# Designing an antibody Fv against FK506-binding protein 1

The surface this antibody covered on FK506-binding protein 1 was a hydrophobic pocket lined with aromatic side chains, together with the loops beside it. One loop was rich in proline and isoleucine, while another offered a glutamine and exposed backbone. All structures and binding changes here came from a computer model evaluating predicted interfaces, and none was measured.

Target sequence: MSEELPQIEIVQEGDNTTFAKPGDTVTIHYDGKLTNGKEFDSSRKRGKPFTCTVGVGQVIKGWDISLTNNYGKGGANLPKISKGTKAILTIPPNLAYGPRGIPPIIGPNETLVFEVELLGVNGQ

Starting antibody: VH: QVQLVQSGAEVKKPGASVKVSCKAFGYTFTGAFFHWVRQAPGQGLEWVGWIFPESGVTNYAQKFQGRVTMTRDTSISTAYMELSRLRSDDTAVYYCARTTLLEPYRYIWGQGTMVTVSS VL: DIQMTQSPSSVSASVGDRVTIACRASESISDWLNWYQQRPGKAPQLLIYAADDLFSGVPSRFSGSGSGTDFTLTINSLQPEDFATYYCQQDYSVSLTFGGGTKLEIK

A model of the two together, with the target as the first chain:
């Protein structure tokens, strides 16, 4: 397991009671950008929220760590994300696509910035 | 549920080409990556390449560069792998496997397509 | 391309045994190493990603370790369903490569 953590900036507080844990299904809106501001993906532009299971390797590691508060382990400067939270996730490359990238969309060793809104946990 | 269904078995002579299809059901084709992996009888797995259907961008293993072409038809949610100038050591089961941008480890595999190259 | 070398090529073991399988990369791949299980006639299934992370639904008797060039898959207390072939695979580079495989056979 990598010791590196994503950076999370809380833009809008959620309910502070409903948190995802490993194995939970979340519903989330996101806009993904490179550090130069170029958008590479957006659930909002597709017009429907994204649903995934977190903490189990289904999504990039930076999302798993951010959405489960480091698999329940927490970390320095790692705010929790509850239902209703809007946050900015800054995800280093080893928690995303690493030295390979996903060319031409995402180059090697790219840091990713996600604006996320956690809409629900297990249908709540 | 997402499912990948591949075209049927092929028997080819040396020097010919084969085109294997992989049709995706149960999701949008956009945002997906399709890998092609082969396995000769009694042998290990060998990555052939991938295609990102949204843009058509491909990446091939060096061994197959110049002999493989991966394409897609987004209107029918189908990825293709064509291998030319076939040799007997191209005899293998050819698998397609799909991941997505945000779910890079979540592979969904087709059932495999046996390609036999014999004179 | 990064070469992946597995050892042993085969191993015979009994139900209940502990088995380790080694994988070596020709250059450092950090922790970008995955382990797959393949049962006869079936497509491969992911067990471990990022060297030591257990994929969803995989039993805890499977574990991975290592970083850089040397990696290990460990199976504690073998079960009858674990007799299969195991592959390591790097996704550090855009050209993915697999190890040669390790066939685990019942003794």
């Amino acid at each position: 397991m990598s010791e590196e953590l994503p950076q999370i900036e809380i833009v809008q507080e959620g309910d502070n009671t409903t948190f995802a844990k490993p194995g939970d299904t979340v519903t989330i809106h996101y806009d993904g950008k490179l550090t130069n501001g170029k958008e590479f993906d957006s659930s909002r532009k597709r017009g429907k929220p994204f649903t995934c299971t977190v903490g189990v390797g289904q999504v990039i590691k930076g999302w798993d760590i951010s959405l489960t508060n480091n698999y329940g382990k927490g970390g320095a400067n790692l705010p929790k994300i509850s239902k209703g939270t809007k946050a900015i996730l800054t995800i280093p490359p080893n928690l995303a696509y690493g030295p390979r990238g996903i060319p031409p969309i995402i180059g090697p060793n790219e840091t990713l910035v996600f604006e996320v809104e956690l809409l629900g946990v297990n249908g709540q | 549920q997402v499912q990948l269904v591949q075209s049927g078995a092929e028997v080819k002579k040396p020097g010919a080409s084969v085109k294997v299809s992989c049709k995706a059901f149960g999701y949008t084709f956009t945002g997906a990556f399709f890998h092609w992996v082969r396995q000769a009888p009694g042998q290990g797995l060998e990555w052939v390449g991938w295609i990102f259907p949204e843009s058509g961008v491909t990446n091939y293993a060096q061994k197959f560069q110049g002999r493989v072409t991966m394409t897609r038809d987004t209107s029918i949610s189908t990825a293709y792998m064509e291998l030319s100038r076939l040799r007997s050591d191209d005899t293998a089961v050819y698998y397609c496997a799909r991941t997505t941008l945000l779910e890079p480890y979540r592979y969904i595999w087709g059932q495999g397509t046996m390609v036999t190259v014999s004179s | 391309d990064i070469q992946m070398t597995q050892s042993p090529s085969s191993v015979s073991a009994s139900v209940g045994d502990r088995v380790t399988i080694a994988c070596r990369a020709s250059e450092s791949i950090s922790d970008w190493l995955n382990w797959y299980q393949q049962r006869p006639g079936k497509a491969p299934q992911l067990l471990i990603y990022a060297a030591d992370d257990l994929f969803s639904g995989v039993p805890s008797r499977f574990s991975g370790s290592g970083s850089g060039t040397d990696f290990t898959l460990t199976i504690n207390s073998l079960q009858p369903e674990d007799f299969a072939t195991y592959y390591c695979q790097q996704d550090y580079s855009v050209s993915l490569t697999f190890g040669g495989g390790t066939k685990l056979e019942i003794k």

Heavy- and light-chain residues carry the prefixes H: and L:, target residues have none, and numbering is sequential along each chain. Each candidate was built from, and compared with, the best design so far, called the template.

1. The first candidate changed H:glutamate 103 to proline in CDR-H3 and L:tyrosine 92 to leucine in CDR-L3. The glutamate had rested against Phe50 and Gln58, while the tyrosine had touched Pro99 and shared a backbone hydrogen bond with Arg100. The pair scored far below the template. No reliable pose emerged, and neither replacement could be blamed individually.

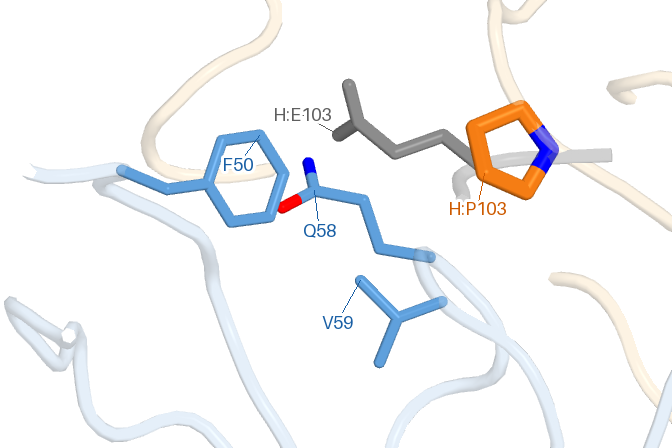
H:glutamate 103 to proline near Phe50, Gln58 and Val59, with the old side chain gray, the new one orange and target residues blue. Throughout, dashed lines are the polar contacts of just the one model drawn; the description keeps to bonds found in a majority of the models.

2. Changing only H:glutamate 103 to asparagine, at the same spot beside Phe50 and Gln58, was predicted to impair binding severely. The antibody could not be placed with confidence. Asparagine is shorter and neutral, so the glutamate's reach or charge may have mattered.

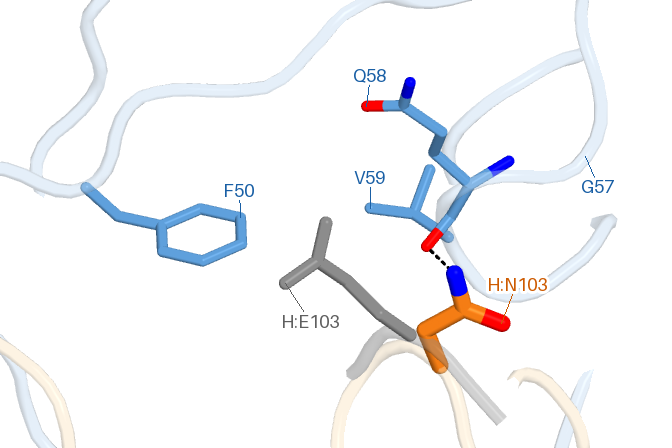
H:glutamate 103 to asparagine near Phe50, Gly57, Gln58 and Val59.

3. The replacement of L:valine 94 to leucine lengthened a CDR-L3 side chain that lay against Pro103. It was computed to be unfavorable. Leucine still touched Pro103, but L:Tyr92 lost its backbone bond with Arg100, H:Leu101 left Asp41, and H:Arg106 left Gln58. Such scattered losses suggested a shift in how the antibody sat.

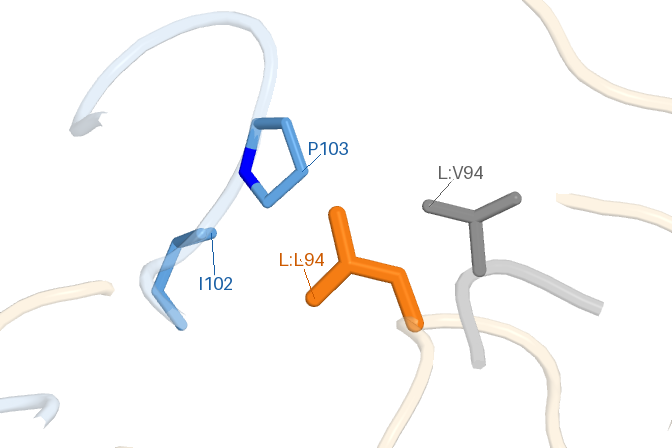
L:valine 94 to leucine near Ile102 and Pro103, with the old binder laid onto the new pose.

4. Next came L:valine 94 to phenylalanine, again at the Pro103 contact. This candidate scored about level with the template. The ring met Arg100 and Ile102 instead, and Arg100 gained a salt bridge with L:Asp91. Losses elsewhere, including the backbone bond between L:Ser56 and Val56, may have offset those gains.

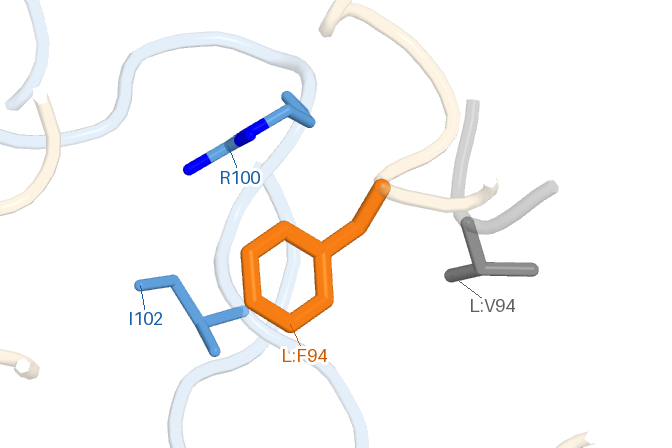
L:valine 94 to phenylalanine near Arg100 and Ile102, with the old binder laid onto the new pose.

5. Changing H:leucine 102 to aspartate altered the CDR-H3 residue that sat in the pocket among Tyr30, Phe50, Ile60, Trp63 and Phe114, its backbone hydrogen-bonded to that of Ile60. The result was computed to be highly unfavorable, with no dependable pose. Burying a carboxylate there would probably strip away its water without supplying a compensating charge.

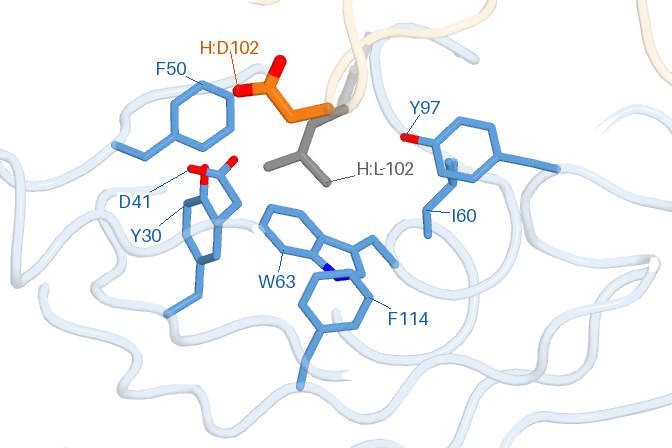
H:leucine 102 to aspartate among Tyr30, Phe50, Ile60, Trp63 and Phe114.

6. The replacement of L:aspartate 91 to glutamine removed a negative charge that lay against Arg100. It scored below the template. Glutamine kept the contact, but Arg100 exchanged its hydrogen bond with the L:Tyr92 backbone for one with that of L:Ser93. An acid likely suited the positive arginine better than a neutral amide did.

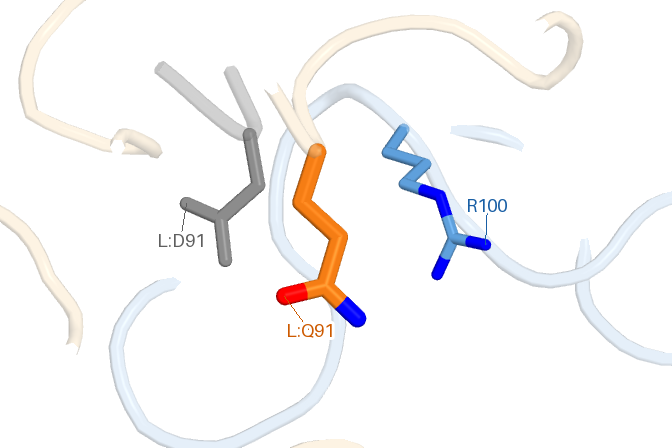
L:aspartate 91 to glutamine beside Arg100.

7. In CDR-H1, H:glycine 31 to asparagine added a side chain where there had been no consistent target contact. This was predicted to improve binding, and the candidate became the template. The asparagine formed a hydrogen bond to Asp41, which plausibly outweighed H:Leu101 losing touch with that same residue.

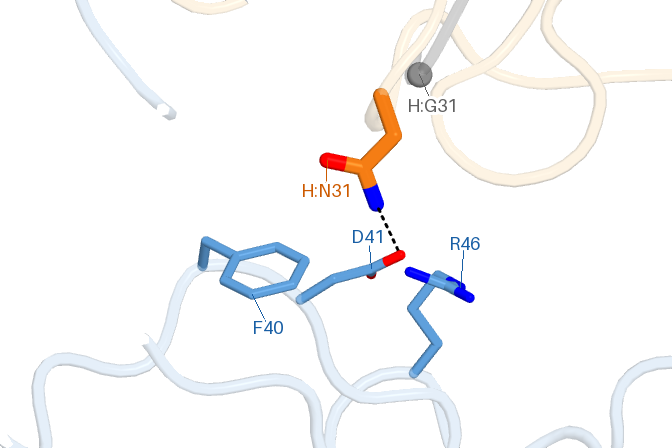
H:glycine 31 to asparagine near Phe40, Asp41 and Arg46.

8. In CDR-H3, H:leucine 101 to phenylalanine enlarged a residue that touched Ile102 and hydrogen-bonded to Tyr97 through its backbone. The candidate scored above the template and replaced it. Phenylalanine kept both interactions and also reached Phe40, Asp41, Ile105 and Ile106, while H:Asn31 traded its Asp41 bond for contact with Arg46. The broad ring probably filled this mostly hydrophobic patch more completely.

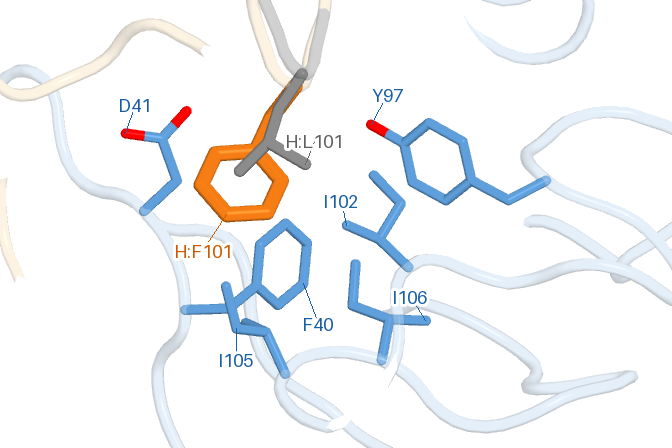
H:leucine 101 to phenylalanine among Phe40, Asp41, Tyr97, Ile102, Ile105 and Ile106.

9. This candidate combined H:leucine 102 to isoleucine, in the pocket, with H:glutamate 103 to serine, where the glutamate now leaned only on Phe50. Together they were predicted to impair binding. Isoleucine preserved the leucine's contacts, whereas serine left Phe50 and hydrogen-bonded to the Gln58 backbone. The lost packing was a possible cause, though the two effects were entangled.

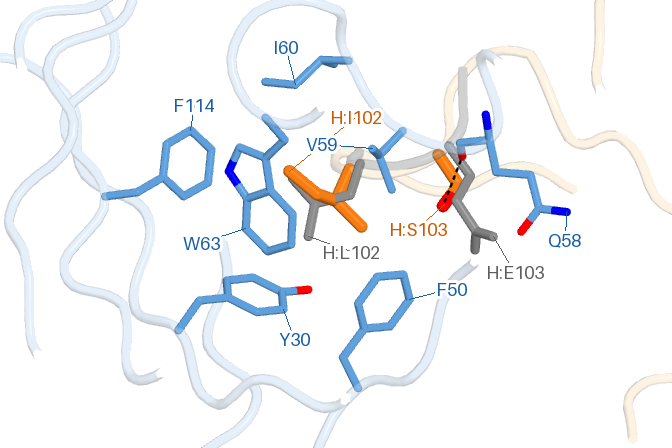
H:leucine 102 to isoleucine and H:glutamate 103 to serine near Tyr30, Phe50, Gln58 and Trp63.

10. Made alone at the Phe50 contact, H:glutamate 103 to serine scored below the template. Serine again bonded to the Gln58 backbone instead of touching the ring. As with asparagine, a short neutral group seemed a poor substitute for glutamate, whose methylenes can lie against an aromatic surface.

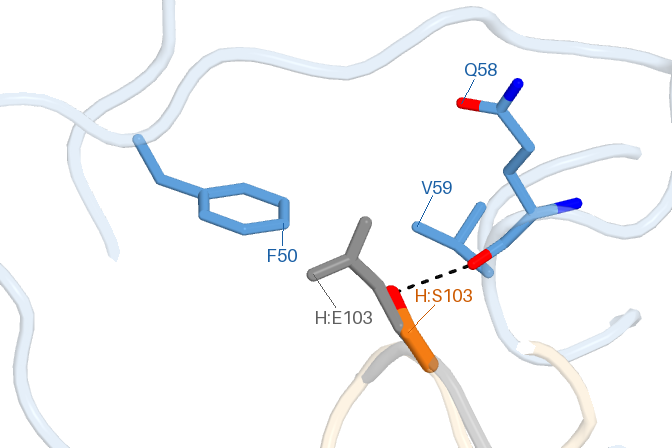
H:glutamate 103 to serine near Phe50, Gln58 and Val59.

11. The next pair was H:tryptophan 50 to methionine in CDR-H2 and L:serine 93 to arginine in CDR-L3. The tryptophan had contacted Ile102, and the serine had only grazed Arg100. Predicted binding was essentially unchanged, and the template stayed. Although L:Asp91 gained a salt bridge with Arg100 in place of a backbone bond, both new residues simply repeated the old contacts, suggesting tolerant positions.

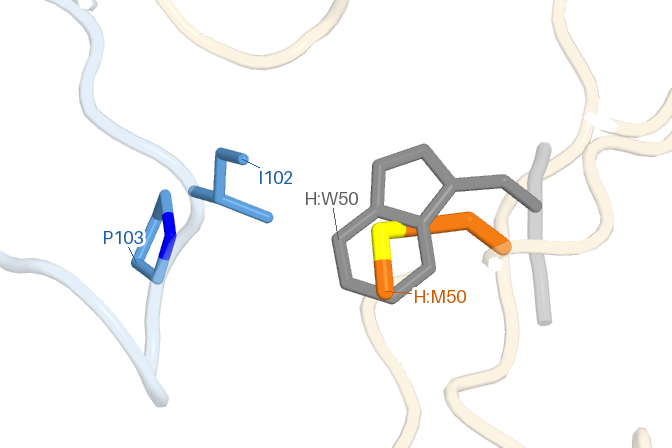
H:tryptophan 50 to methionine near Ile102 and Pro103.

12. Here the pocket replacement, H:leucine 102 to isoleucine, was joined by H:tyrosine 105 to arginine, whose original ring had just brushed Gly57. The candidate scored far below the template. Isoleucine rested on Val59 rather than Ile60 but kept its backbone bond, arginine found no lasting partner, and H:Asn59 lost a hydrogen bond to the Pro103 backbone. CDR-H3 may have been seated differently, but these changes did not clearly explain so large a drop.

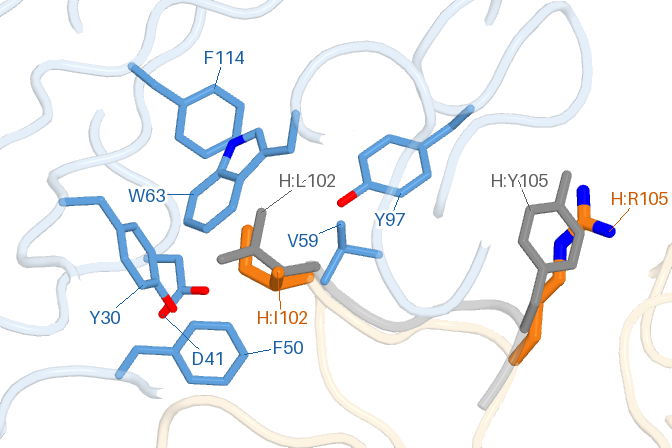
H:leucine 102 to isoleucine and H:tyrosine 105 to arginine, with Tyr30, Phe50, Val59 and Trp63.

13. This candidate paired H:glutamate 103 to serine with L:phenylalanine 55 to tyrosine in CDR-L2, altering the partners of Phe50 and Gly57, respectively. It was computed to be unfavorable. Serine once more swapped Phe50 for the Gln58 backbone, and tyrosine merely retained the Gly57 contact, so its hydroxyl apparently offered little compensation.

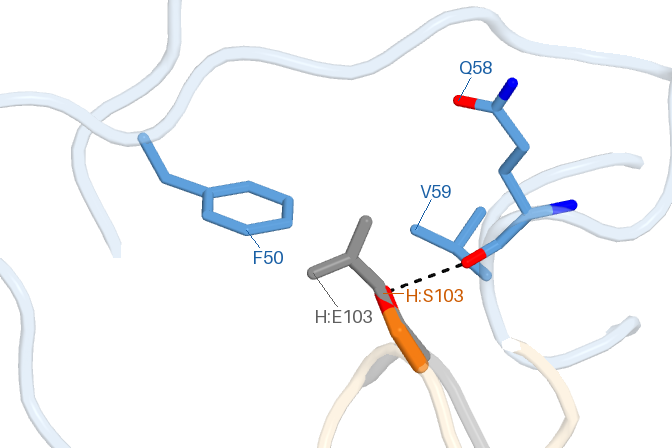
H:glutamate 103 to serine beside Phe50, Gln58 and Val59.

14. Two CDR-H3 neighbors changed together: H:tyrosine 105 to arginine and H:arginine 106 to asparagine. The old residues had skimmed Gly57 and pressed against Gln58, respectively. The pair was predicted to improve binding and was carried forward. H:Arg105 hydrogen-bonded to the backbones of Gly57 and Val59, while H:Asn106 hardly reached Gln58. Arginine is a good donor to backbone carbonyls, yet it had made no such bonds in candidate 12, so any benefit probably depended on its neighbors.

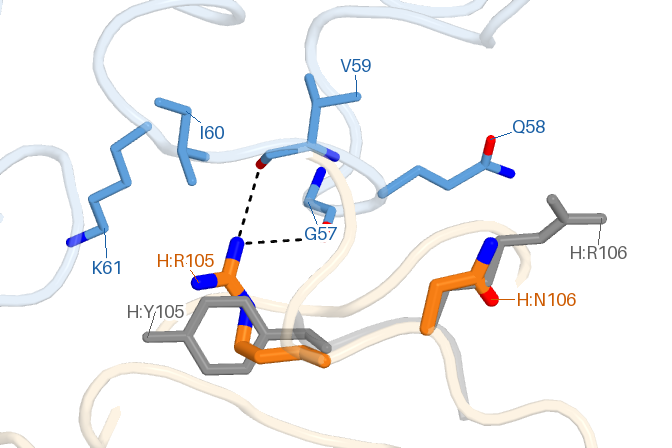
H:tyrosine 105 to arginine and H:arginine 106 to asparagine near Gly57, Gln58 and Val59.

15. The replacement of L:valine 94 to glutamate put an acid where valine now touched Arg100 and Pro103. It scored about the same as the template and was not kept. Glutamate retained only Pro103 and formed no salt bridge with Arg100, perhaps because its charge stayed in water.

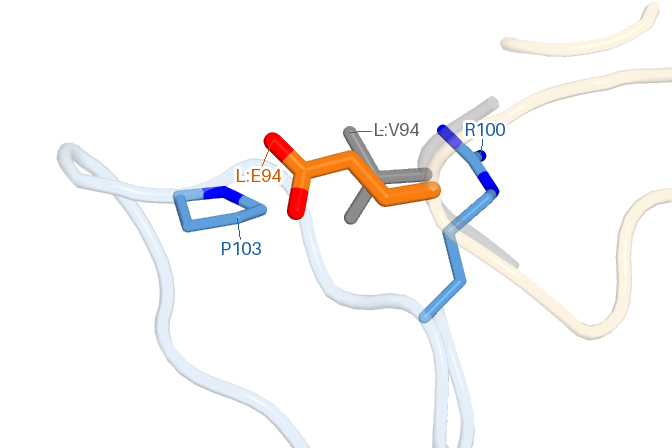
L:valine 94 to glutamate near Arg100 and Pro103.

Candidate 14 was the best design overall and scored far above the starting antibody. It carried H:Asn31, H:Phe101, H:Arg105 and H:Asn106, with an unchanged light chain, and its interface was predicted with confidence.

Final antibody: VH: QVQLVQSGAEVKKPGASVKVSCKAFGYTFTNAFFHWVRQAPGQGLEWVGWIFPESGVTNYAQKFQGRVTMTRDTSISTAYMELSRLRSDDTAVYYCARTTFLEPRNYIWGQGTMVTVSS VL: DIQMTQSPSSVSASVGDRVTIACRASESISDWLNWYQQRPGKAPQLLIYAADDLFSGVPSRFSGSGSGTDFTLTINSLQPEDFATYYCQQDYSVSLTFGGGTKLEIK

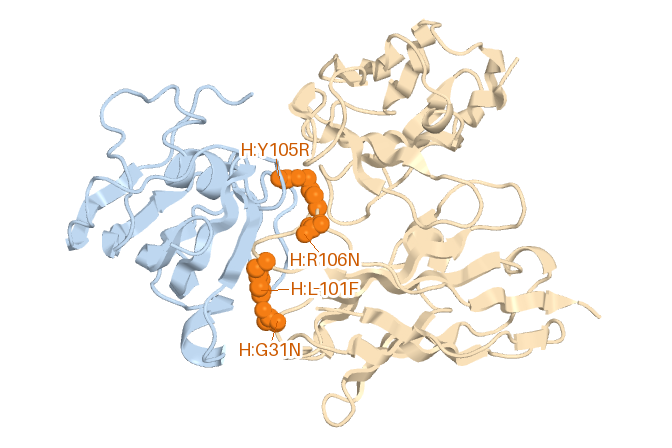
The whole final complex, with the target pale blue, the binder pale orange and side chains that differ from the start as orange spheres.

Against this target, the predictions favored an interface centered on CDR-H3: leucine at H:102 in the aromatic pocket, phenylalanine at H:101 between Phe40 and the isoleucine-rich loop, and glutamate at H:103 against Phe50. Around that core they favored asparagine at H:31 near Asp41 and Arg46, an acid at L:91 beside Arg100, and arginine at H:105, paired with asparagine at H:106, to reach the backbone of Gly57 and Val59.

They disfavored aspartate in the pocket, short neutral residues at H:103 and glutamine at L:91. Isoleucine at H:102 and proline at H:103 appeared only in unfavorable pairs, so their individual costs remained uncertain. L:94 tolerated phenylalanine and glutamate but not leucine, following no simple rule of size. Overall, the predictions favored adding packing and hydrogen bonds around the pocket while preserving the contacts with its aromatic lining.